# Side-chain replacements in a minibinder against a MutT/NUDIX protein

The target was a MutT/NUDIX family protein from Planococcaceae, possibly a single domain of it. Its site combined strands bearing aromatic residues with glutamates on a helix and several largely acidic loops.

Target sequence: MEMSNWKGAAGVCINEKNEVLLVLQGVPGEEKKWTVPAGGIEGAETVEQCCTREFFEETGLSVRVIEKLSTRAGEYEDSKVSFEVVYFKVEVTGGEIVLHREDEWIADVAWKPIAEIRELEMTYPDDAELIESLAVQ

Starting 66-residue minibinder: MSEEEKKAFHNPLRLKNSYRYFLERLPKDAPDYEEKKERLIEIFRKYAKEDDVEKAVKEAKELIAQ

A model of the two together, with the target as the first chain:
């Protein structure tokens, strides 16, 4: 039997105040946690195009990809799924923060101080180390 | 990564992508749009804790076919 493959992208955007842009998200009606803007590839787009599209859709900000940071990958043998999420460093090129509540998945969009990131309930706690490594000294 | 961290990592993105896929395909002009949207949300809520995207997709397909 063949494994299903799932691929997505995440954008890490840090401003000059050492704040990272995060979304508070989760299943409608359930507890939500902080995550960098992220989502799965749609159609024929590249992973970079996925990153910028998801960032805009979730935050209202237009960004450009600066560089690839890392890839998270794994498999769930019971469900026969392999997955890959590519993390990119991105920077804002335009737009303004807009919270689109119609899908009810995202409850907030906010700049969060990197110094306080370990105090946040994060969907992916390991993201904190990556984000901290990008702070401007 | 703990098993709980792996489930959390997997759950939000894969489940979110599937939910949005089906939400976009509900006819917004249909008189039953709000009812079907609520049912779609309940489907994805039902399967979120165990990250059973495959069952959520199956039920969402049945919903869209109605």
């Amino acid at each position: 039997m063949e494994m299903s493959n799932w691929k997505g992208a995440a954008g890490v955007c840090i401003n000059e105040k050492n704040e990272v842009l995060l979304v508070l998200q989760g299943v409608p009606g359930e507890e939500k946690k902080w995550t960098v803007p992220a989502g799965g590839i749609e159609g024929a787009e590249t992973v970079e195009q996925c990153c910028t599209r998801e960032f805009f859709e979730e935050t209202g900000l237009s960004v450009r990809v600066i560089e690839k940071l890392s890839t998270r990958a794994g498999e769930y043998e019971d469900s026969k799924v392999s997955f890959e999420v590519v993390y990119f460093k991105v920077e804002v090129t335009g737009g303004e923060i807009v919270l689109h509540r119609e899908d009810e998945w995202i409850a907030d969009v906010a700049w969060k101080p990197i110094a306080e990131i370990r105090e946040l309930e994060m969907t992916y706690p390991d993201d904190a180390e990556l984000i901290e490594s990008l702070a401007v000294q | 990564m703990s098993e709980e961290e792996k489930k959390a990592f997997h759950n939000p993105l894969r489940l979110k992508n599937s939910y949005r896929y089906f939400l976009e395909r509900l006819p917004k002009d249909a008189p039953d749009y709000e009812e079907k949207k609520e049912r779609l949300i309940e489907i994805f809520r039902k399967y979120a804790k165990e990250d059973d995207v495959e069952k959520a997709v199956k039920e969402a397909k049945e919903l869209i076919a109605q």

All structures and binding effects described here were computed, and none was measured. Each round altered the parent, meaning the best design so far. Replacements were always in the binder, and three-letter names denote target residues unless assigned to the binder.

## The two helices and their margins

The first round changed phenylalanine 9, which rested against Phe83 and Tyr124, to arginine, and phenylalanine 44, which grazed Val27, to alanine. Predicted affinity was about the same, and the parent was kept. The arginine only brushed Phe83, and the alanine Val27 and Trp105. The contacts did not explain why losing aromatic packing cost so little.

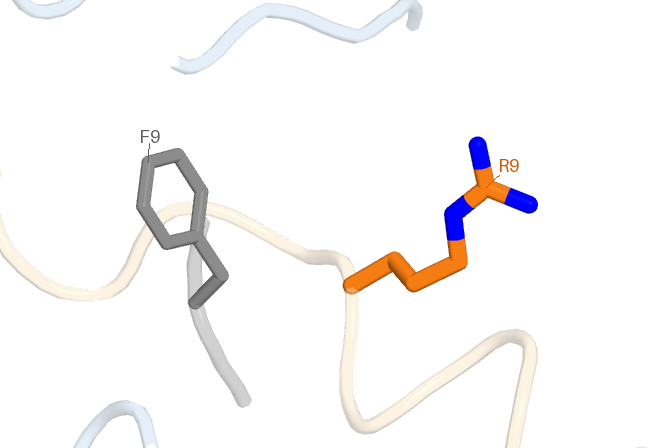
Phenylalanine 9 (gray) to arginine (orange), with the old binder laid onto the new pose; target residues, elsewhere blue, are too distant to appear. Each close-up shows one of several predicted models, with close polar atoms joined by dashes; the discussion ignores those that don't recur across predictions.

Next came arginine 20 to serine and arginine 45 to lysine. The former had formed salt bridges with Glu54, Glu57 and Glu58, while the latter touched Glu30 and hydrogen-bonded to the Pro28 backbone. The pair seemed unfavorable to modelled binding. No reliable pose emerged, plausibly because serine could not pair with the glutamate cluster.

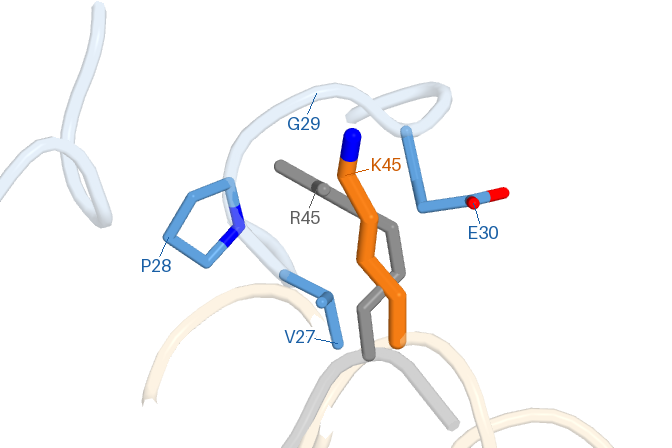
Arginine 45 to lysine, beside Val27, Pro28, Gly29 and Glu30.

The third round changed alanine 8, which grazed Thr123, to threonine, and aspartate 51, a loop residue without steady target contact, to glycine. With both installed, the design was predicted to be a superior binder and became the parent. The threonine brushed Tyr124 and the glycine remained unengaged. Elsewhere, binder Lys6 gained Phe83 and the Glu75 backbone, and binder His10 gained Trp6, although some other packing was lost. The benefit was probably indirect.

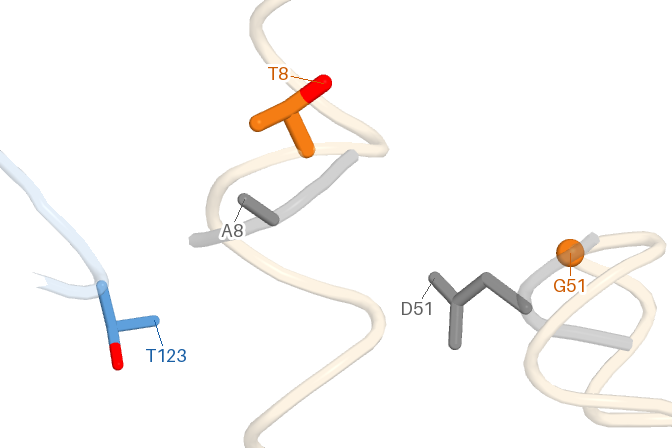
Alanine 8 to threonine and aspartate 51 to glycine, with Thr123.

## The Trp105 loop and the central contacts

The fourth round combined tyrosine 19 to phenylalanine with lysine 37 to tyrosine. The original tyrosine lay against Pro28, Asp103 and Trp105 and bonded to the Asp103 backbone; the lysine bonded to the Glu102 backbone. With these replacements present, the computed hold loosened. The phenylalanine still met Asp103 and Trp105, but the new tyrosine merely skimmed the loop. Losing both hydrogen bonds was the likely cost.

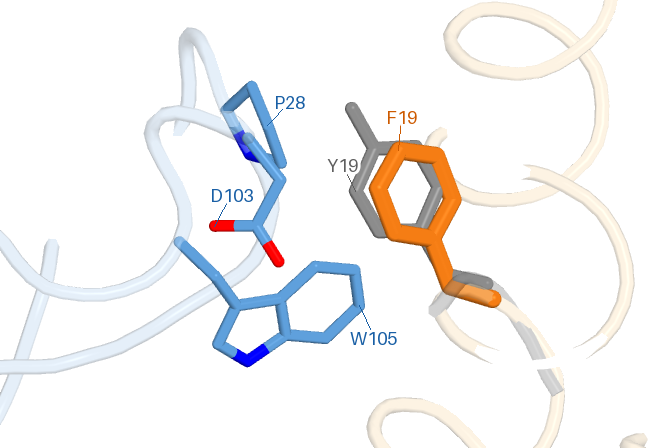
Tyrosine 19 to phenylalanine, among Pro28, Asp103 and Trp105.

Leucine 13 to tyrosine and arginine 20 to lysine followed. The leucine had touched Trp6, and the arginine had paired with Glu54, Glu58 and Asp103. The variant's predicted grip was far looser. It could not be placed confidently; the ring may have been too bulky, or lysine less able to span several carboxylates.

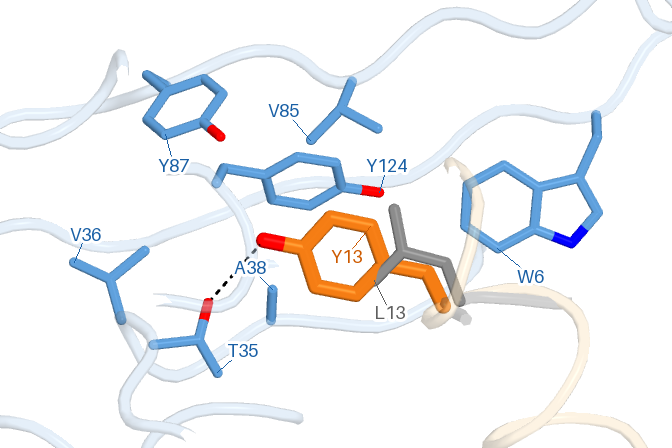
Leucine 13 to tyrosine, with Trp6, Ala38, Val85, Tyr87 and Tyr124.

The sixth round changed leucine 15, which leaned on Trp105, to lysine, and repeated tyrosine 19 to phenylalanine against the same loop. Computed affinity turned out far lower, with no dependable pose. Because the phenylalanine had previously allowed a pose, suspicion fell on the loss of a nonpolar partner for Trp105.

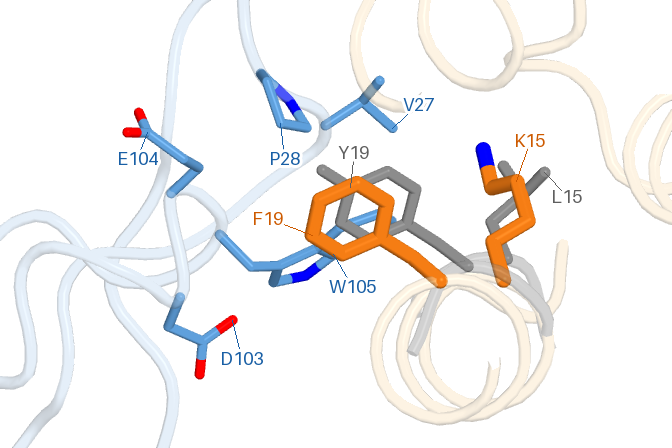
Tyrosine 19 to phenylalanine and leucine 15 to lysine, near Pro28, Asp103 and Trp105.

Phenylalanine 9, now nestled among Arg72, Phe83, Val85 and Tyr124, was then changed to tyrosine, and leucine 15, on Trp105, to threonine. Predicted affinity diminished greatly, and the pose was uncertain. Burying a hydroxyl or offering Trp105 a smaller, more polar neighbor could each have contributed, although the earlier tolerance of arginine at position 9 pointed toward the latter.

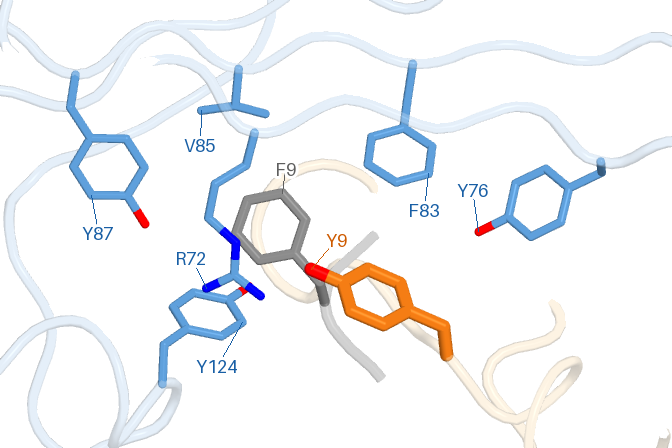
Phenylalanine 9 to tyrosine, laid onto the parent's pose, with Arg72, Phe83, Val85 and Tyr124.

## The face around Trp6 and Tyr76

The eighth round changed both histidine 10 and leucine 15 to tyrosine. The histidine had contacted Trp6, Tyr76 and Phe83, hydrogen-bonding to Tyr76, while the leucine met Trp105. The combination seemed strongly unfavorable to modelled binding. No convincing pose was found, and either larger ring might have crowded the interface.

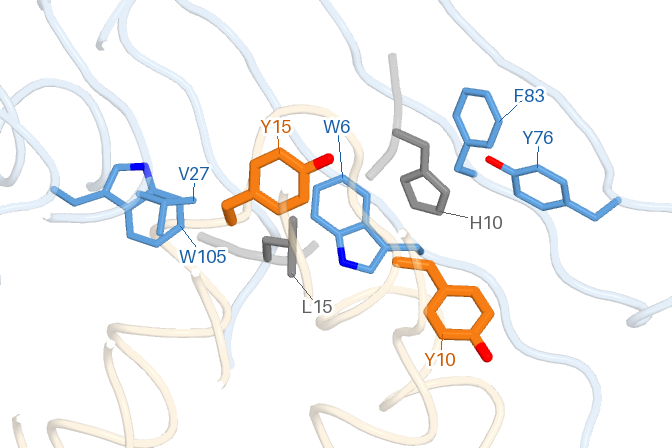
Histidine 10 and leucine 15 to tyrosine, laid onto the parent's pose, with Trp6, Tyr76, Phe83 and Trp105.

Leucine 13, against Trp6, and leucine 23, against Asp103, were each changed to valine. The result was predicted to be a much inferior binder. Position 13 contacted Trp6, Gly39 and Tyr124, but position 23 disengaged, and binder Lys6 lost Glu75, Tyr76 and Phe83. Valine's shorter reach and poorer helix propensity may have unsettled the first helix.

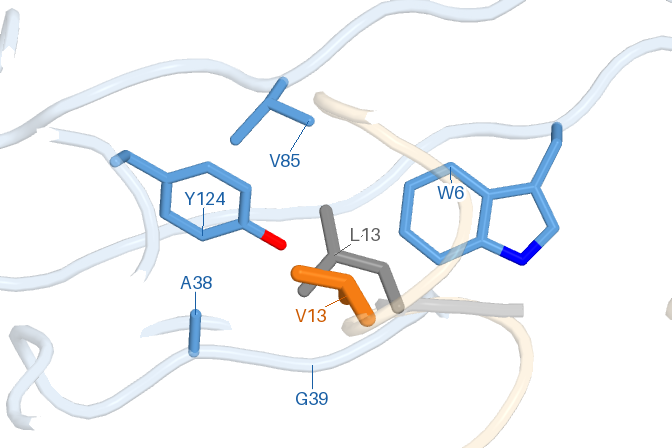
Leucine 13 to valine, with Trp6, Ala38, Gly39, Val85 and Tyr124.

The tenth round changed histidine 10, among Trp6, Tyr76 and Phe83, to valine, and glutamate 50, which had no lasting target contact, to isoleucine. With both present, the computed hold tightened greatly, and this design became the parent. The valine lay against Tyr76 and Phe83, while the isoleucine stayed unengaged. Binder Glu3, Leu13 and Asn17 gained Tyr76, Ala38 and Trp6, respectively. A compact nonpolar residue probably suited the aromatic patch, though shedding a negative charge might also have helped against an acidic target.

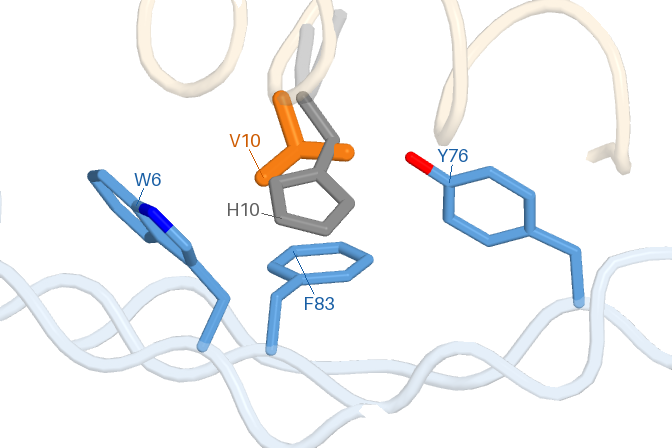
Histidine 10 to valine, with Trp6, Tyr76 and Phe83.

Lysine 7, resting on Tyr76, was next changed to tyrosine, and isoleucine 41, resting on Pro28, to threonine. This variant's modelled grip was much looser. Both contacts persisted and the tyrosine added Glu77, although binder Asn17 lost Trp6. With further contacts gained elsewhere, the pose explained little; the lost positive charge may have mattered.

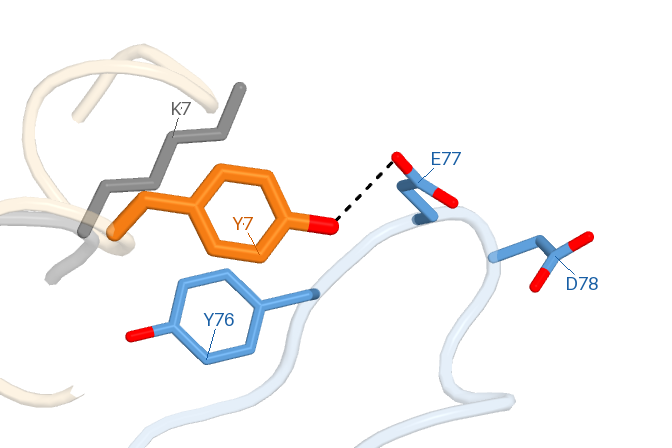
Lysine 7 to tyrosine, beside Tyr76, Glu77 and Asp78.

The twelfth round returned threonine 8, which grazed Tyr124, to alanine, and changed valine 10, against Tyr76 and Phe83, to isoleucine. Predicted affinity turned out higher, and both were carried forward. The alanine still only grazed Tyr124, whereas the isoleucine added Trp6, and binder Arg45 regained a salt bridge with Glu30. Isoleucine's extra carbon plausibly filled the aromatic patch better, although its effect was not isolated.

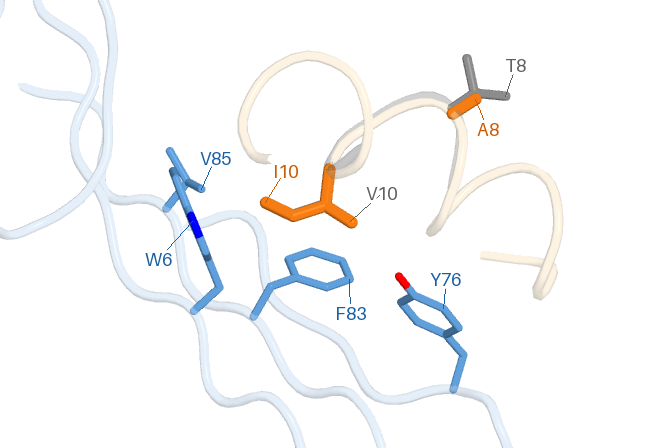
Valine 10 to isoleucine and threonine 8 to alanine, with Trp6, Tyr76, Phe83 and Val85.

## The rim at Glu77

Lysine 7, which touched Tyr76 and now paired with Glu77, was changed to arginine, and alanine 8, at the edge of Tyr124, to valine. Computed affinity was essentially retained, and the parent stood. The arginine kept Tyr76 without the salt bridge, and the valine skimmed Tyr124. A new hydrogen bond from binder Asn11 to Tyr76 perhaps compensated.

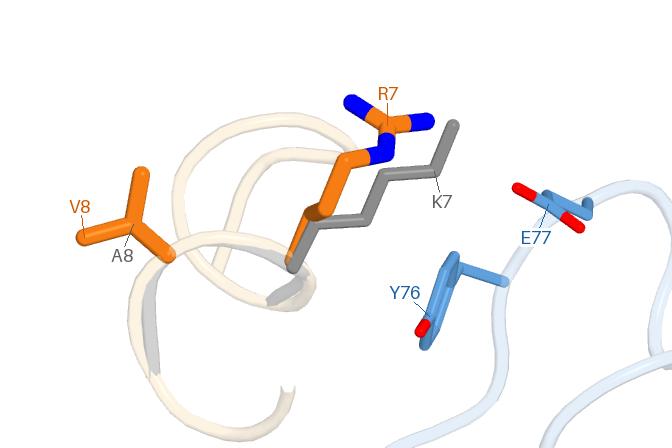
Lysine 7 to arginine and alanine 8 to valine, with Tyr76 and Glu77.

The fourteenth round changed glutamate 3 and asparagine 11 to aspartate. The glutamate had contacted Tyr76 and bonded to the Glu77 backbone, while the asparagine scarcely reached Tyr76. The pair seemed inconsequential for predicted binding and was not adopted. Both Tyr76 contacts survived, but Glu77 lost that bond and its salt bridge with binder Lys7, suggesting that these links contributed little.

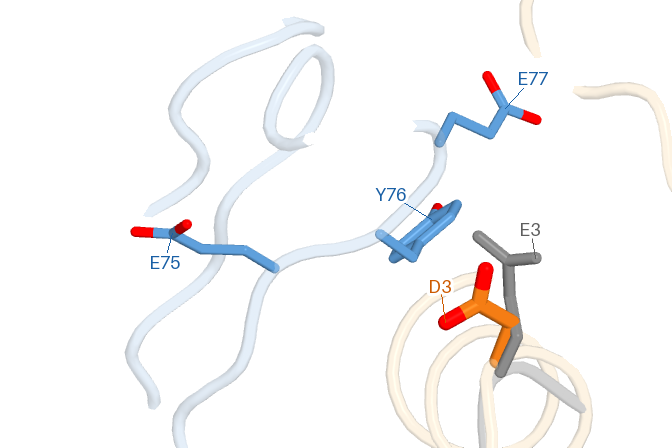
Glutamate 3 to aspartate, beside Glu75, Tyr76 and Glu77.

## The Ala38 strand and the Pro28 loop

Lysine 7, at Tyr76 and Glu77, was changed to phenylalanine, and lysine 16 to valine. The latter lysine had lain against Trp105, paired with Glu58, and hydrogen-bonded to Gln25 and the Ala38 backbone. With these installed, the design was expected to be a far inferior binder. No trustworthy pose remained, probably in part because valine could supply none of those polar links.

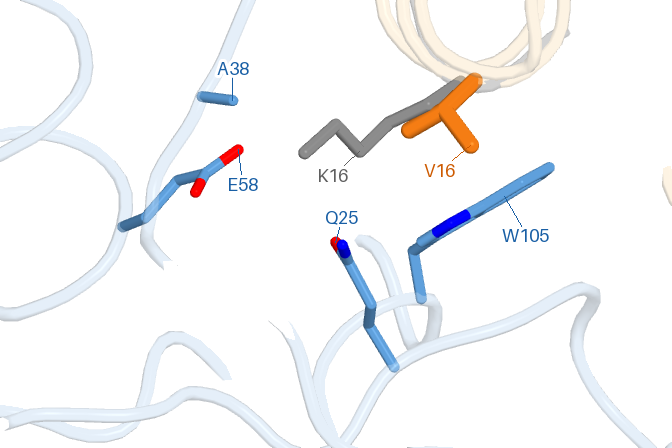
Lysine 16 to valine, laid onto the parent's pose, with Gln25, Ala38, Glu58 and Trp105.

Asparagine 17, against Trp6, was then changed to leucine, and isoleucine 41, against Pro28, to valine. The modelled hold stayed about level, leaving the parent in place. The leucine reached Trp6, Gly39 and Gly40, and the valine kept Pro28. Binder Leu13 lost Trp6, however, so packing may simply have been redistributed.

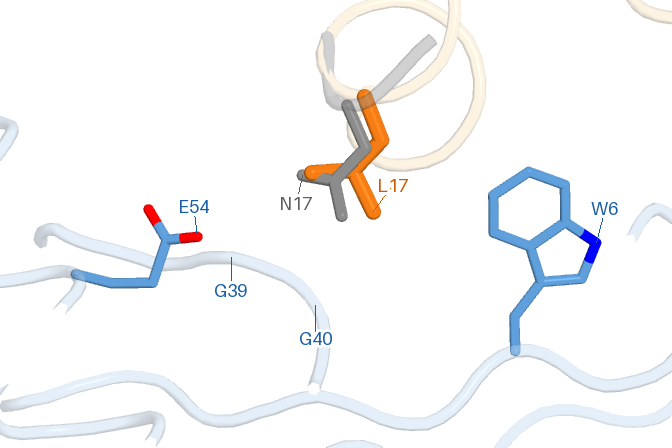
Asparagine 17 to leucine, with Trp6, Gly39, Gly40 and Glu54.

The seventeenth round changed lysine 16, linked to Gln25, Ala38 and Glu58, to glutamine, and arginine 45, which engaged the loop from Val27 to Glu30, to histidine. The predicted grip was far looser than before. The binder shifted, with the glutamine bonding to Tyr124 and the histidine just reaching Lys80. Removing two cations from acidic partners likely released the original pose.

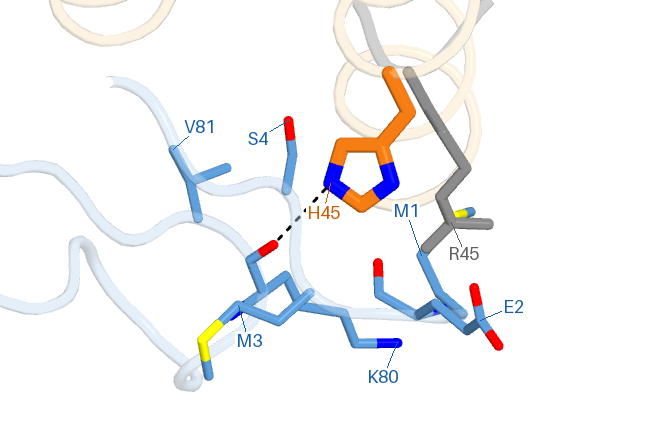
Arginine 45 to histidine, with the old binder laid onto the new pose, near Met1 to Ser4, Lys80 and Val81.

## The interface as a whole

The best design came from the twelfth round and was predicted to bind far better than the start, with a confidently modelled interface. It carried histidine 10 to isoleucine, glutamate 50 to isoleucine and aspartate 51 to glycine.

Final sequence: MSEEEKKAFINPLRLKNSYRYFLERLPKDAPDYEEKKERLIEIFRKYAKIGDVEKAVKEAKELIAQ

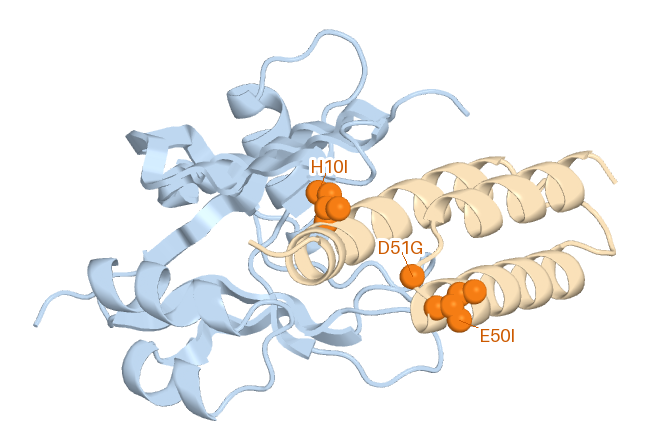
The final complex, with the target pale blue, the binder pale orange and side chains differing from the start as orange spheres.

The predictions favored a first helix matched to both the aromatic and the acidic parts of the site. Binder position 10 did best as isoleucine against Trp6, Tyr76 and Phe83, alongside leucine 13 near Ala38 and leucine 15 on Trp105. Long cationic side chains, binder Lys16 and Arg20, met the region around Glu58, while binder Tyr19, Lys37 and Arg45 hydrogen-bonded to loop backbones. Binder Phe9 packed extensively, though it had proved replaceable in the starting design, and positions 3, 8, 11 and 17 tolerated some variation.

The predictions disfavored designs that removed positive charge at binder positions 7, 16, 20 or 37, replaced the leucines at 13 or 15, dropped the hydroxyl at 19, or introduced tyrosine at 9 or 10. Because every replacement came with a partner, these assignments to single positions remain inferences.